# Designing a helical minibinder against the thioesterase PaaI

A loop phenylalanine, with a histidine and an arginine close behind it in sequence, marked this site on the target, the acyl-coenzyme A thioesterase PaaI. The starting binder was a helical protein of 75 residues.

Target sequence: MTIQEFLQGDKFALYAGVELTEVGSGWAKARMEIQPMHLNGGGVCQGGALFTLADLAFAAATNSHGLLTFSITSSINFFKSEREGFLYAEAREVFDHKRLANCEVRITNEAGELIATFNGTGYRKDVRLPFDPVQ

Starting binder sequence: QSVREQVERLYDQLADILDRIDDGDDDQEDLLRRLGDISQAIASVARAASDDPELQEVLASLQRMVDELSDELFN

Co-folded model of the target and the binder:
């Protein structure tokens, strides 16, 4: 099985329309097209949808090494509202460590403007995932 | 020891605390003491890495985890 197939098990992210577009060793890219269901009462993409997009990219990047990795802390900062179009998440691990993952995610719109940043720490269990480490 | 090696050691120490918590270790006094030691070491490494913004962000994330675990253990 591939890491993409493994992440399809996240039914919540799948329902939200989050799509993993690229994955490498310690990094990933995902996207989500804003839909009416994503909008809050103010008519802009709700923070929970942004978090879900970032969290899938984080999971892809941190689990790319083939070891089960759980998010244990996450934070998100919002910089710009968006109401339509695609949002793009780019996740990158910012420090190599065999037991903990520290990963940043940036969310941008189609114009390349920064929408949100996400930082998380993952805890690597001594459990192999059903795919080889991504190259 | 390089600054990056010192950061790696801080991650090792935090991971050891997480392993103890995951294993059901409830020696709160010792766990809190070790978290305090990590916090002091973070401050020292942050001074040594003052011109490395990527390491500063990593250290800030590590300090946030230490604070959250300390709060959970204190309660």
């Amino acid at each position: 099985m591939t890491i993409q197939e493994f992440l399809q098990g996240d039914k919540f992210a799948l329902y939200a329309g989050v799509e993993l577009t690229e994955v490498g060793s310690g990094w990933a890219k995902a996207r989500m097209e804003i839909q009416p269901m994503h909008l809050n009462g103010g008519g802009v993409c709700q923070g929970g949808a942004l978090f879900t997009l970032a969290d899938l990219a984080f999971a892809a990047a941190t689990n790319s090494h083939g070891l089960l990795t759980f998010s244990i802390t996450s934070s998100i900062n919002f910089f710009k509202s968006e109401r339509e179009g695609f949002l793009y998440a780019e996740a990158r691990e910012v420090f190599d460590h065999k037991r903990l993952a520290n990963c940043e995610v940036r969310i941008t719109n189609e114009a390349g403007e920064l929408i949100a940043t996400f930082n998380g720490t993952g805890y690597r269990k001594d459990v192999r995932l059903p795919f080889d480490p991504v190259q | 020891q390089s600054v990056r090696e010192q950061v790696e050691r801080l991650y090792d120490q935090l991971a050891d605390i997480l392993d103890r918590i995951d294993d059901g270790d409830d020696d709160q006094e010792d766990l809190l003491r070790r978290l305090g030691d990590i916090s002091q070491a973070i401050a020292s490494v942050a001074r040594a890495a003052s011109d490395d913004p990527e390491l500063q962000e990593v250290l800030a994330s590590l300090q946030r985890m230490v604070d959250e675990l300390s709060d959970e253990l204190f309660n």

All structures and outcomes were computed, and none was confirmed by experiment. At each step a script made one or more mutations in the parent, meaning the best binder up to that point.

## The binder's first and third helices

Step 1 made Arg4Asp + Glu8Lys + Ala15Ile in the first helix. The parent had no reliable placement on the target, so its residues had no assignable contacts. Our calculations indicated that the set disfavored complex formation, and it was dropped. The variant could not be placed either, leaving the loss unexplained.

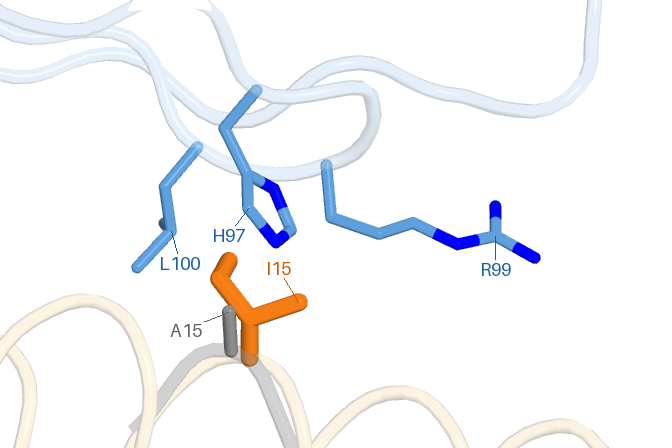
Ala15Ile near target His97, Arg99 and Leu100, with the old binder laid onto the new pose, the old side chain in gray, the new one in orange and target residues in blue. These views use one predicted model apiece and draw its polar contacts as dashes; some don't hold up in repeat predictions, and the text doesn't count them.

Step 2 combined Glu8Arg + Ser61Ala, reversing a charge on the first helix and removing a hydroxyl from the third, at positions without known partners. Predicted binding was judged about equivalent to that of the parent, which was retained. No dependable pose emerged.

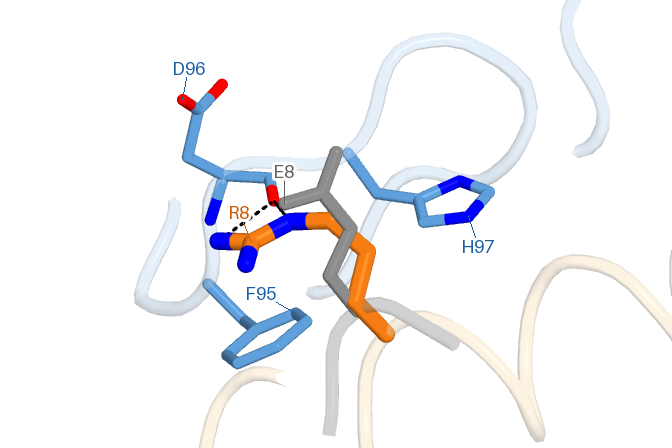
Glu8Arg beside target Phe95, Asp96 and His97.

Step 3, Asp19His, replaced a first-helix carboxylate, also without assigned contacts, with an imidazole ring. Upon this mutation, the complex was predicted to form less readily, and the aspartate stayed. The negative charge may have been useful, but there was no trustworthy pose to show how.

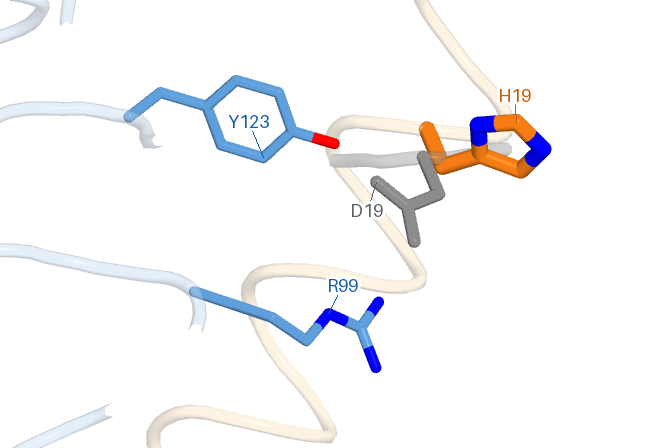
Asp19His beside target Arg99 and Tyr123.

Step 4 logged Leu14Ser + Leu18Ala, shortening two first-helix leucines with no established partners. Predicted affinity worsened, and both leucines were kept. The placement remained uncertain, so the lost hydrophobic surface could have mattered to either the binder's fold or the interface.

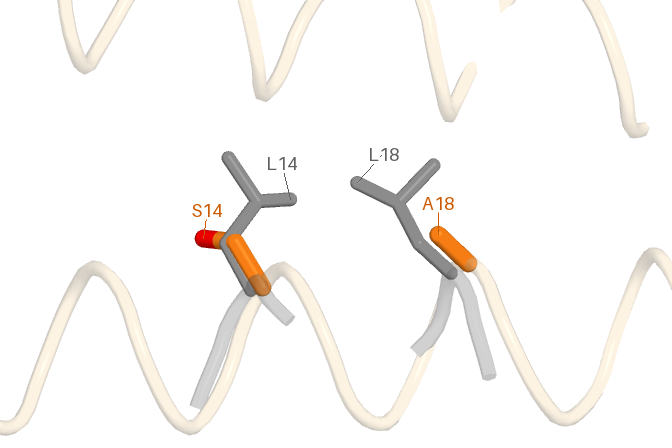
Leu14Ser + Leu18Ala, with the old binder laid onto the new pose and no target residue near enough to draw.

Step 5, Ala15Ile + Val58Tyr, enlarged one residue on each of the two helices, again where contacts were unknown. Our calculations indicated that the pair disfavored complex formation, and it was discarded. Ala15Ile had now appeared in two losing variants, but never alone, and no credible pose explained either result.

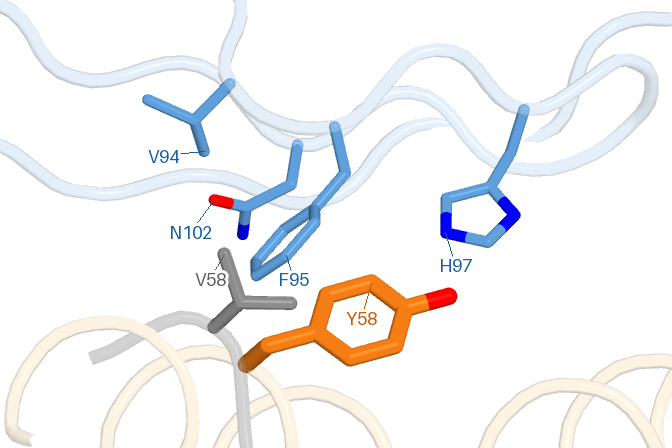
Val58Tyr among target Val94, Phe95, His97 and Asn102.

## The target's Phe95 loop and neighboring strands

Step 6 made Tyr11Met in the first helix, where the tyrosine had no defined contacts. The variant's predicted binding was judged far better, and it became the parent. The binder now took a definite position, with Met11 lying against target Phe95, His97 and Leu100. A flexible, nonpolar chain probably fitted among these side chains in a way that the broad, rigid tyrosine ring could not.

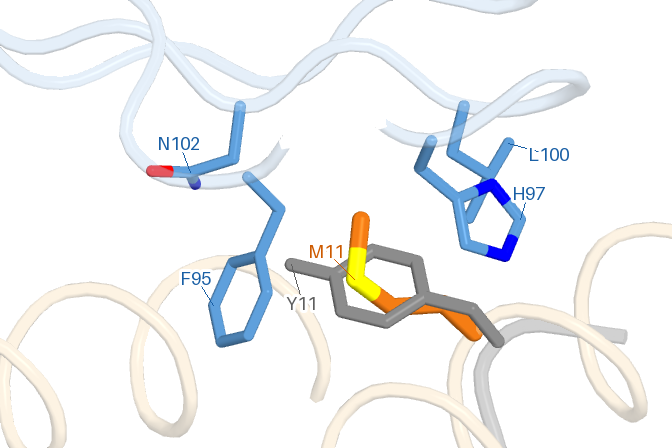
Tyr11Met among target Phe95, His97, Leu100 and Asn102.

Step 7 made Met11Gln + Asp22Ile + Ser61Asn. Met11 had occupied that patch, Asp22 had formed a salt bridge with target Lys125, and Ser61 had only grazed target Thr73, Asn102, Asn119 and Thr121. Upon these mutations, the modelled complex formed far less readily, and they were rejected. The defined pose disappeared. A polar amide in the methionine's place was a plausible cause, although its effect could not be separated from the other two changes.

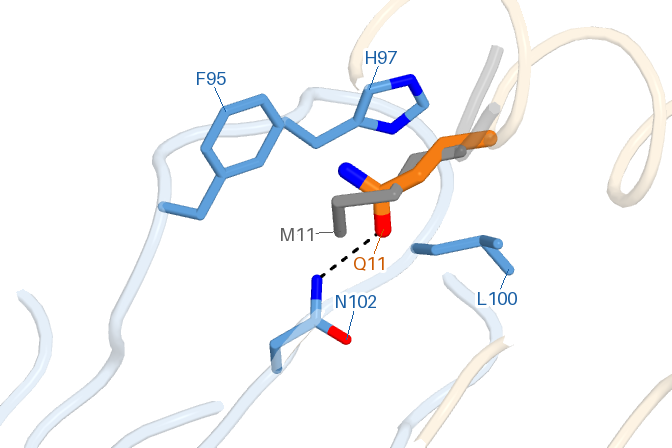
Met11Gln with target Phe95, His97, Leu100 and Asn102.

Step 8 logged Glu8Phe + Glu57Arg. Glu8 had rested on target Phe95, while Glu57, on the third helix, had just reached target Asn119. Predicted affinity improved, and both mutations were carried forward. Phe8 contacted target Phe95 and His97, and Arg57 lay against target Glu104 in a salt bridge. Binder Asp12 also gained backbone hydrogen bonds to target His97 and Arg99, and a salt bridge with the latter. Both the added aromatic surface and the switch to a complementary charge may have helped.

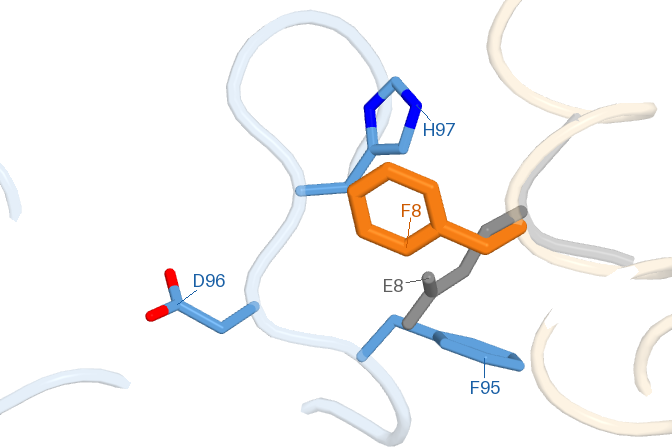
Glu8Phe beside target Phe95, Asp96 and His97.

Step 9 made Arg4Trp + Arg57Tyr. Arg4 had hydrogen-bonded to the backbone of target Val94 and leaned on Phe95, and Arg57 had paired with target Glu104. Our calculations indicated that the mutations strongly disfavored complex formation, so both arginines stayed. The variant could not be placed reliably. The rings probably failed to replace the arginines' polar interactions, though the share of each was unknown.

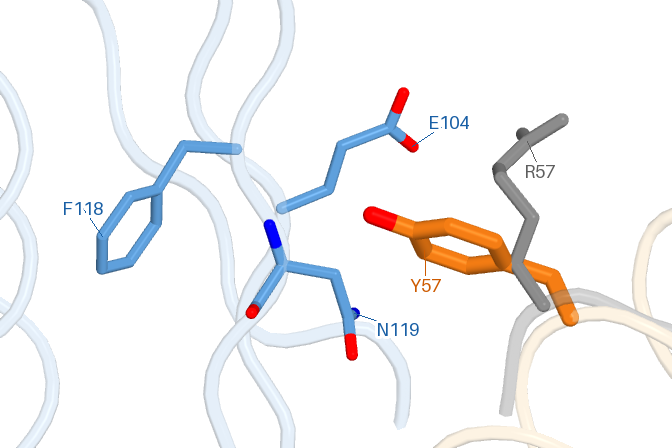
Arg57Tyr near target Glu104, Phe118 and Asn119.

## Positions on and around the binder's contact face

Step 10, Gln28Lys, changed a second-helix residue that had no persistent contact with the target. Computed binding was judged about equivalent, and the parent was kept. The lysine found no steady partner either, which probably explained the indifference. Elsewhere, target Leu100 gained a contact with binder Met65 and lost one with binder Leu14.

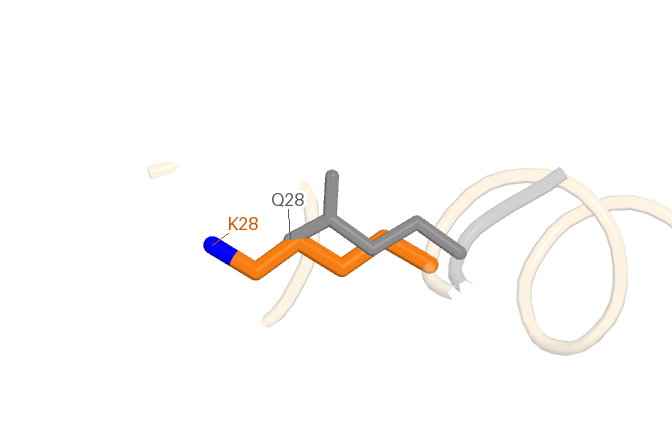
Gln28Lys, with no target residue close enough to show.

Step 11 made Ala15Phe + Val58Trp. Ala15 had sat against target Arg99 and Leu100, and Val58 against target Val94, Phe95 and Asn102. Upon this enlargement, the complex was predicted to form far less readily, and the pair was dropped. No reliable pose survived. Since the small residues already reached the target, one or both rings probably lacked room.

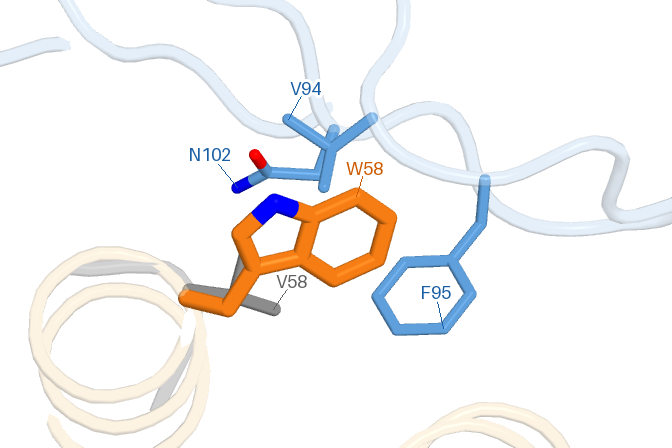
Val58Trp near target Val94, Phe95 and Asn102, with the variant laid onto the earlier design's pose.

Step 12 logged Gln56Ser, at a third-helix position without a consistent target partner. Predicted affinity was roughly maintained, and the parent stood. Ser56 likewise made no lasting contact. Binder Leu14 again lost touch with target Leu100, suggesting that this particular contact was dispensable.

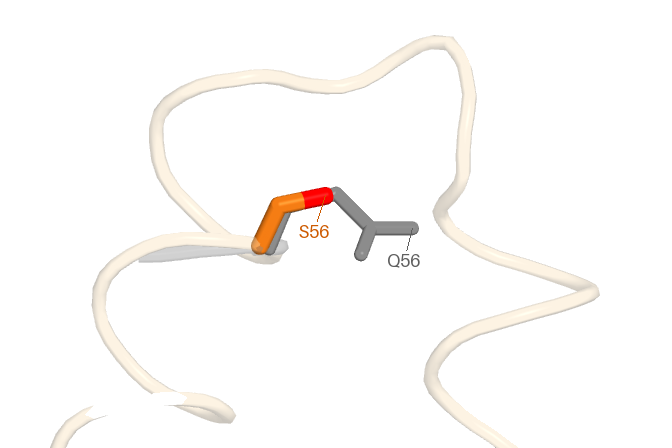
Gln56Ser, with no target residue within drawing range.

## Around target His97, Asn102 and Lys125

Step 13 made Val7Met + Asp12His. Val7 had touched target Phe95, while Asp12 had hydrogen-bonded to target His97 and Arg99 and formed a salt bridge with the latter. Our calculations indicated that the pair strongly disfavored complex formation, and it was rejected. Met7 still touched Phe95, but His12 merely rested on Arg99. Binder Arg4 lost its hold on target Val94 and Phe95, and binder Asp22 its packing against target Tyr123. Removal of the aspartate's polar network was a likely cause, though the longer residue at position 7 could also have shifted the helix.

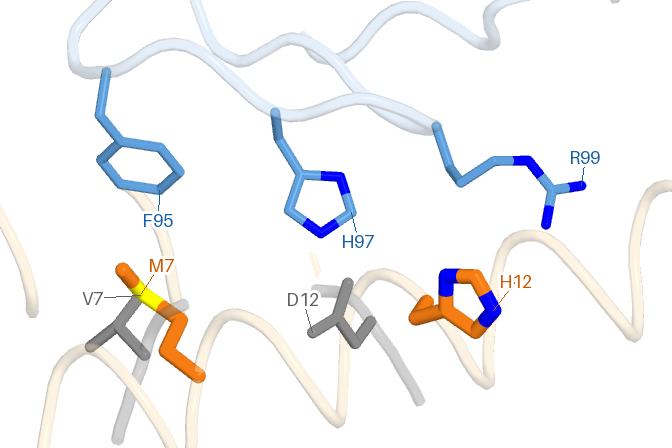
Val7Met + Asp12His with target Phe95, His97 and Arg99.

Step 14, Asp12Gln + Val58His, changed the same aspartate along with the valine that had met target Val94, Phe95 and Asn102. Predicted binding was judged far worse, and the parent was retained. The variant had no dependable placement. The result was consistent with a need for negative charge at position 12, a compact side chain at 58, or both.

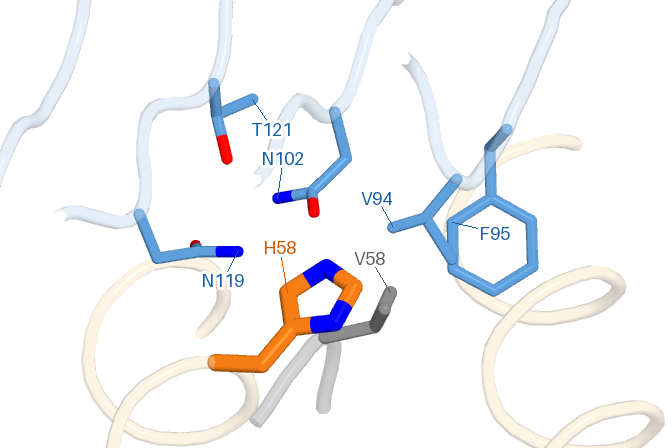
Val58His among target Val94, Phe95, Asn102, Asn119 and Thr121.

Step 15 made Asp22Val alone, where the aspartate had lain against target Tyr123 and paired with target Lys125. Upon this mutation, the modelled complex formed less readily, so Asp22 stayed. Valine preserved the tyrosine contact but could not form the salt bridge. This suggested that the charge pair was useful, and that its removal had also contributed in step 7.

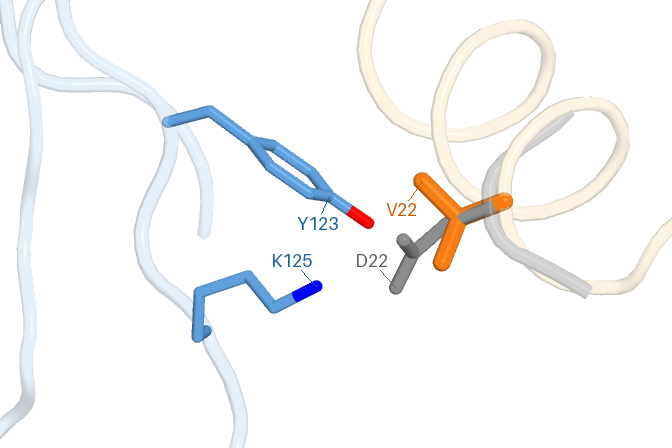
Asp22Val beside target Tyr123 and Lys125.

## From target Leu100 across to Thr73

Step 16 logged Met11Phe, replacing the methionine that had nestled against target Phe95, His97 and Leu100. Predicted affinity worsened sharply, and Met11 was kept. Phe11 touched the same residues and added target Asn102, but packing was lost between binder Phe8 and target Phe95, binder Asp22 and target Tyr123, and binder Arg57 and target Glu104. The rigid ring probably displaced the binder, which would also fit the poor showing of the original tyrosine.

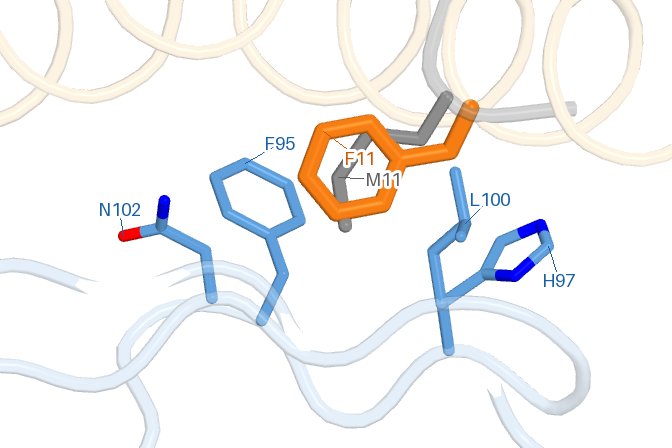
Met11Phe among target Phe95, His97, Leu100 and Asn102.

Step 17 made Met11Ala + Glu54Thr + Met65Val. Met11 had filled the same patch, Glu54 had touched target Val94 while lying near the like-charged Glu104, and Met65 had covered target Ile72, Thr73 and Thr121. Our calculations indicated that the set disfavored complex formation, and it was dropped.

Ala11 kept target Phe95 and His97 but fell short of Leu100, Thr54 kept Val94, and Val65 lost Thr73. Binder Ser61 gained a hydrogen bond to target Asn102, but binder Arg4 and Leu55 came away from Phe95, and Arg4 lost its bond to Val94. Alanine may have underfilled the patch, although the combination prevented a firm attribution.

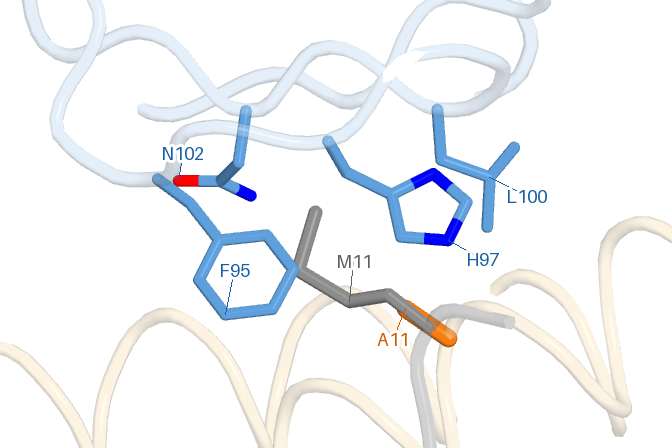
Met11Ala with target Phe95, His97, Leu100 and Asn102.

Step 18 made Phe8Arg + Met65Val + Glu68Lys. Phe8 had contacted target Phe95 and His97, Met65 had lain over target Ile72, Thr73 and Thr121, and Glu68 had lacked a regular partner. Predicted binding was judged better, and all three mutations were adopted.

Arg8 stayed against target Phe95 and hydrogen-bonded to the backbone of Asp96. Val65 kept the methionine's partners, and Lys68 reached target Thr73. Binder Ser61 gained a hydrogen bond to target Asn102, and binder Arg64 touched target Ser75 and bonded to Asn119. Target Val94 lost its contacts with binder Arg4 and Val58. The third helix may have settled more closely onto the strands. No single mutation could be credited, since Arg8 had also appeared in a neutral variant and Val65 in a losing one.

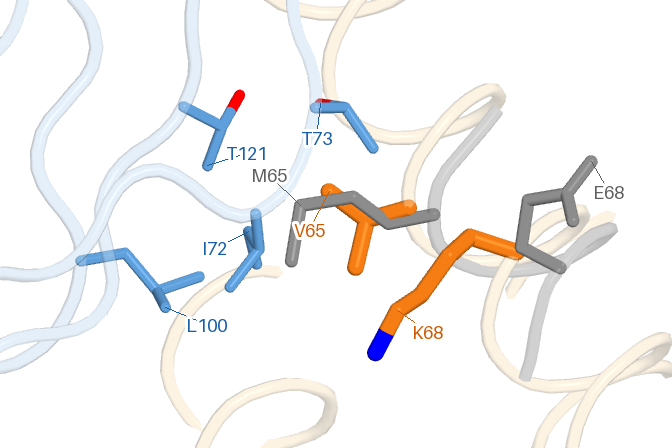
Met65Val + Glu68Lys near target Ile72, Thr73, Leu100 and Thr121.

## The whole interface

The step 18 variant was the best design overall, with a confidently modelled interface and far better predicted binding than the start. Its net mutations were Glu8Arg + Tyr11Met + Glu57Arg + Met65Val + Glu68Lys.

Final binder sequence: QSVREQVRRLMDQLADILDRIDDGDDDQEDLLRRLGDISQAIASVARAASDDPELQRVLASLQRVVDKLSDELFN

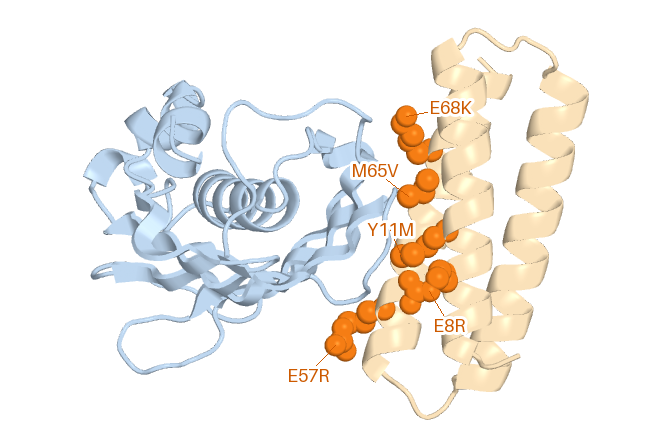
The final complex, with the target in pale blue, the binder in pale orange and side chains that differ from the start as orange spheres.

Above all, the predictions favored a flexible, nonpolar side chain at binder position 11, against target Phe95, His97 and Leu100. Methionine far outperformed tyrosine and phenylalanine in direct comparisons, while glutamine and alanine appeared only in losing combinations. Binder Arg4, Val7, Arg8 and Leu55 completed the surroundings of Phe95, and binder Leu18 covered target Ile72 and Tyr123.

Further along the first helix, the predictions favored keeping the aspartates. In the final model, binder Asp12 hydrogen-bonded to target His97, Asp16 and Asp19 paired with target Arg99, and Asp22 paired with target Lys125. Single mutations supported the aspartates at 19 and 22. On the third helix, the favored arrangement put Arg57 opposite target Glu104, the small polar Ser61 among target Asn102, Asn119 and Thr121, and Arg64, Val65 and Lys68 around target Thr73, although none of these was tested alone.

The predictions argued against aromatic rings at position 11, against removing the acids that faced the target's basic residues and, on the weaker evidence of combined mutations, against bulky replacements for Ala15 and Val58.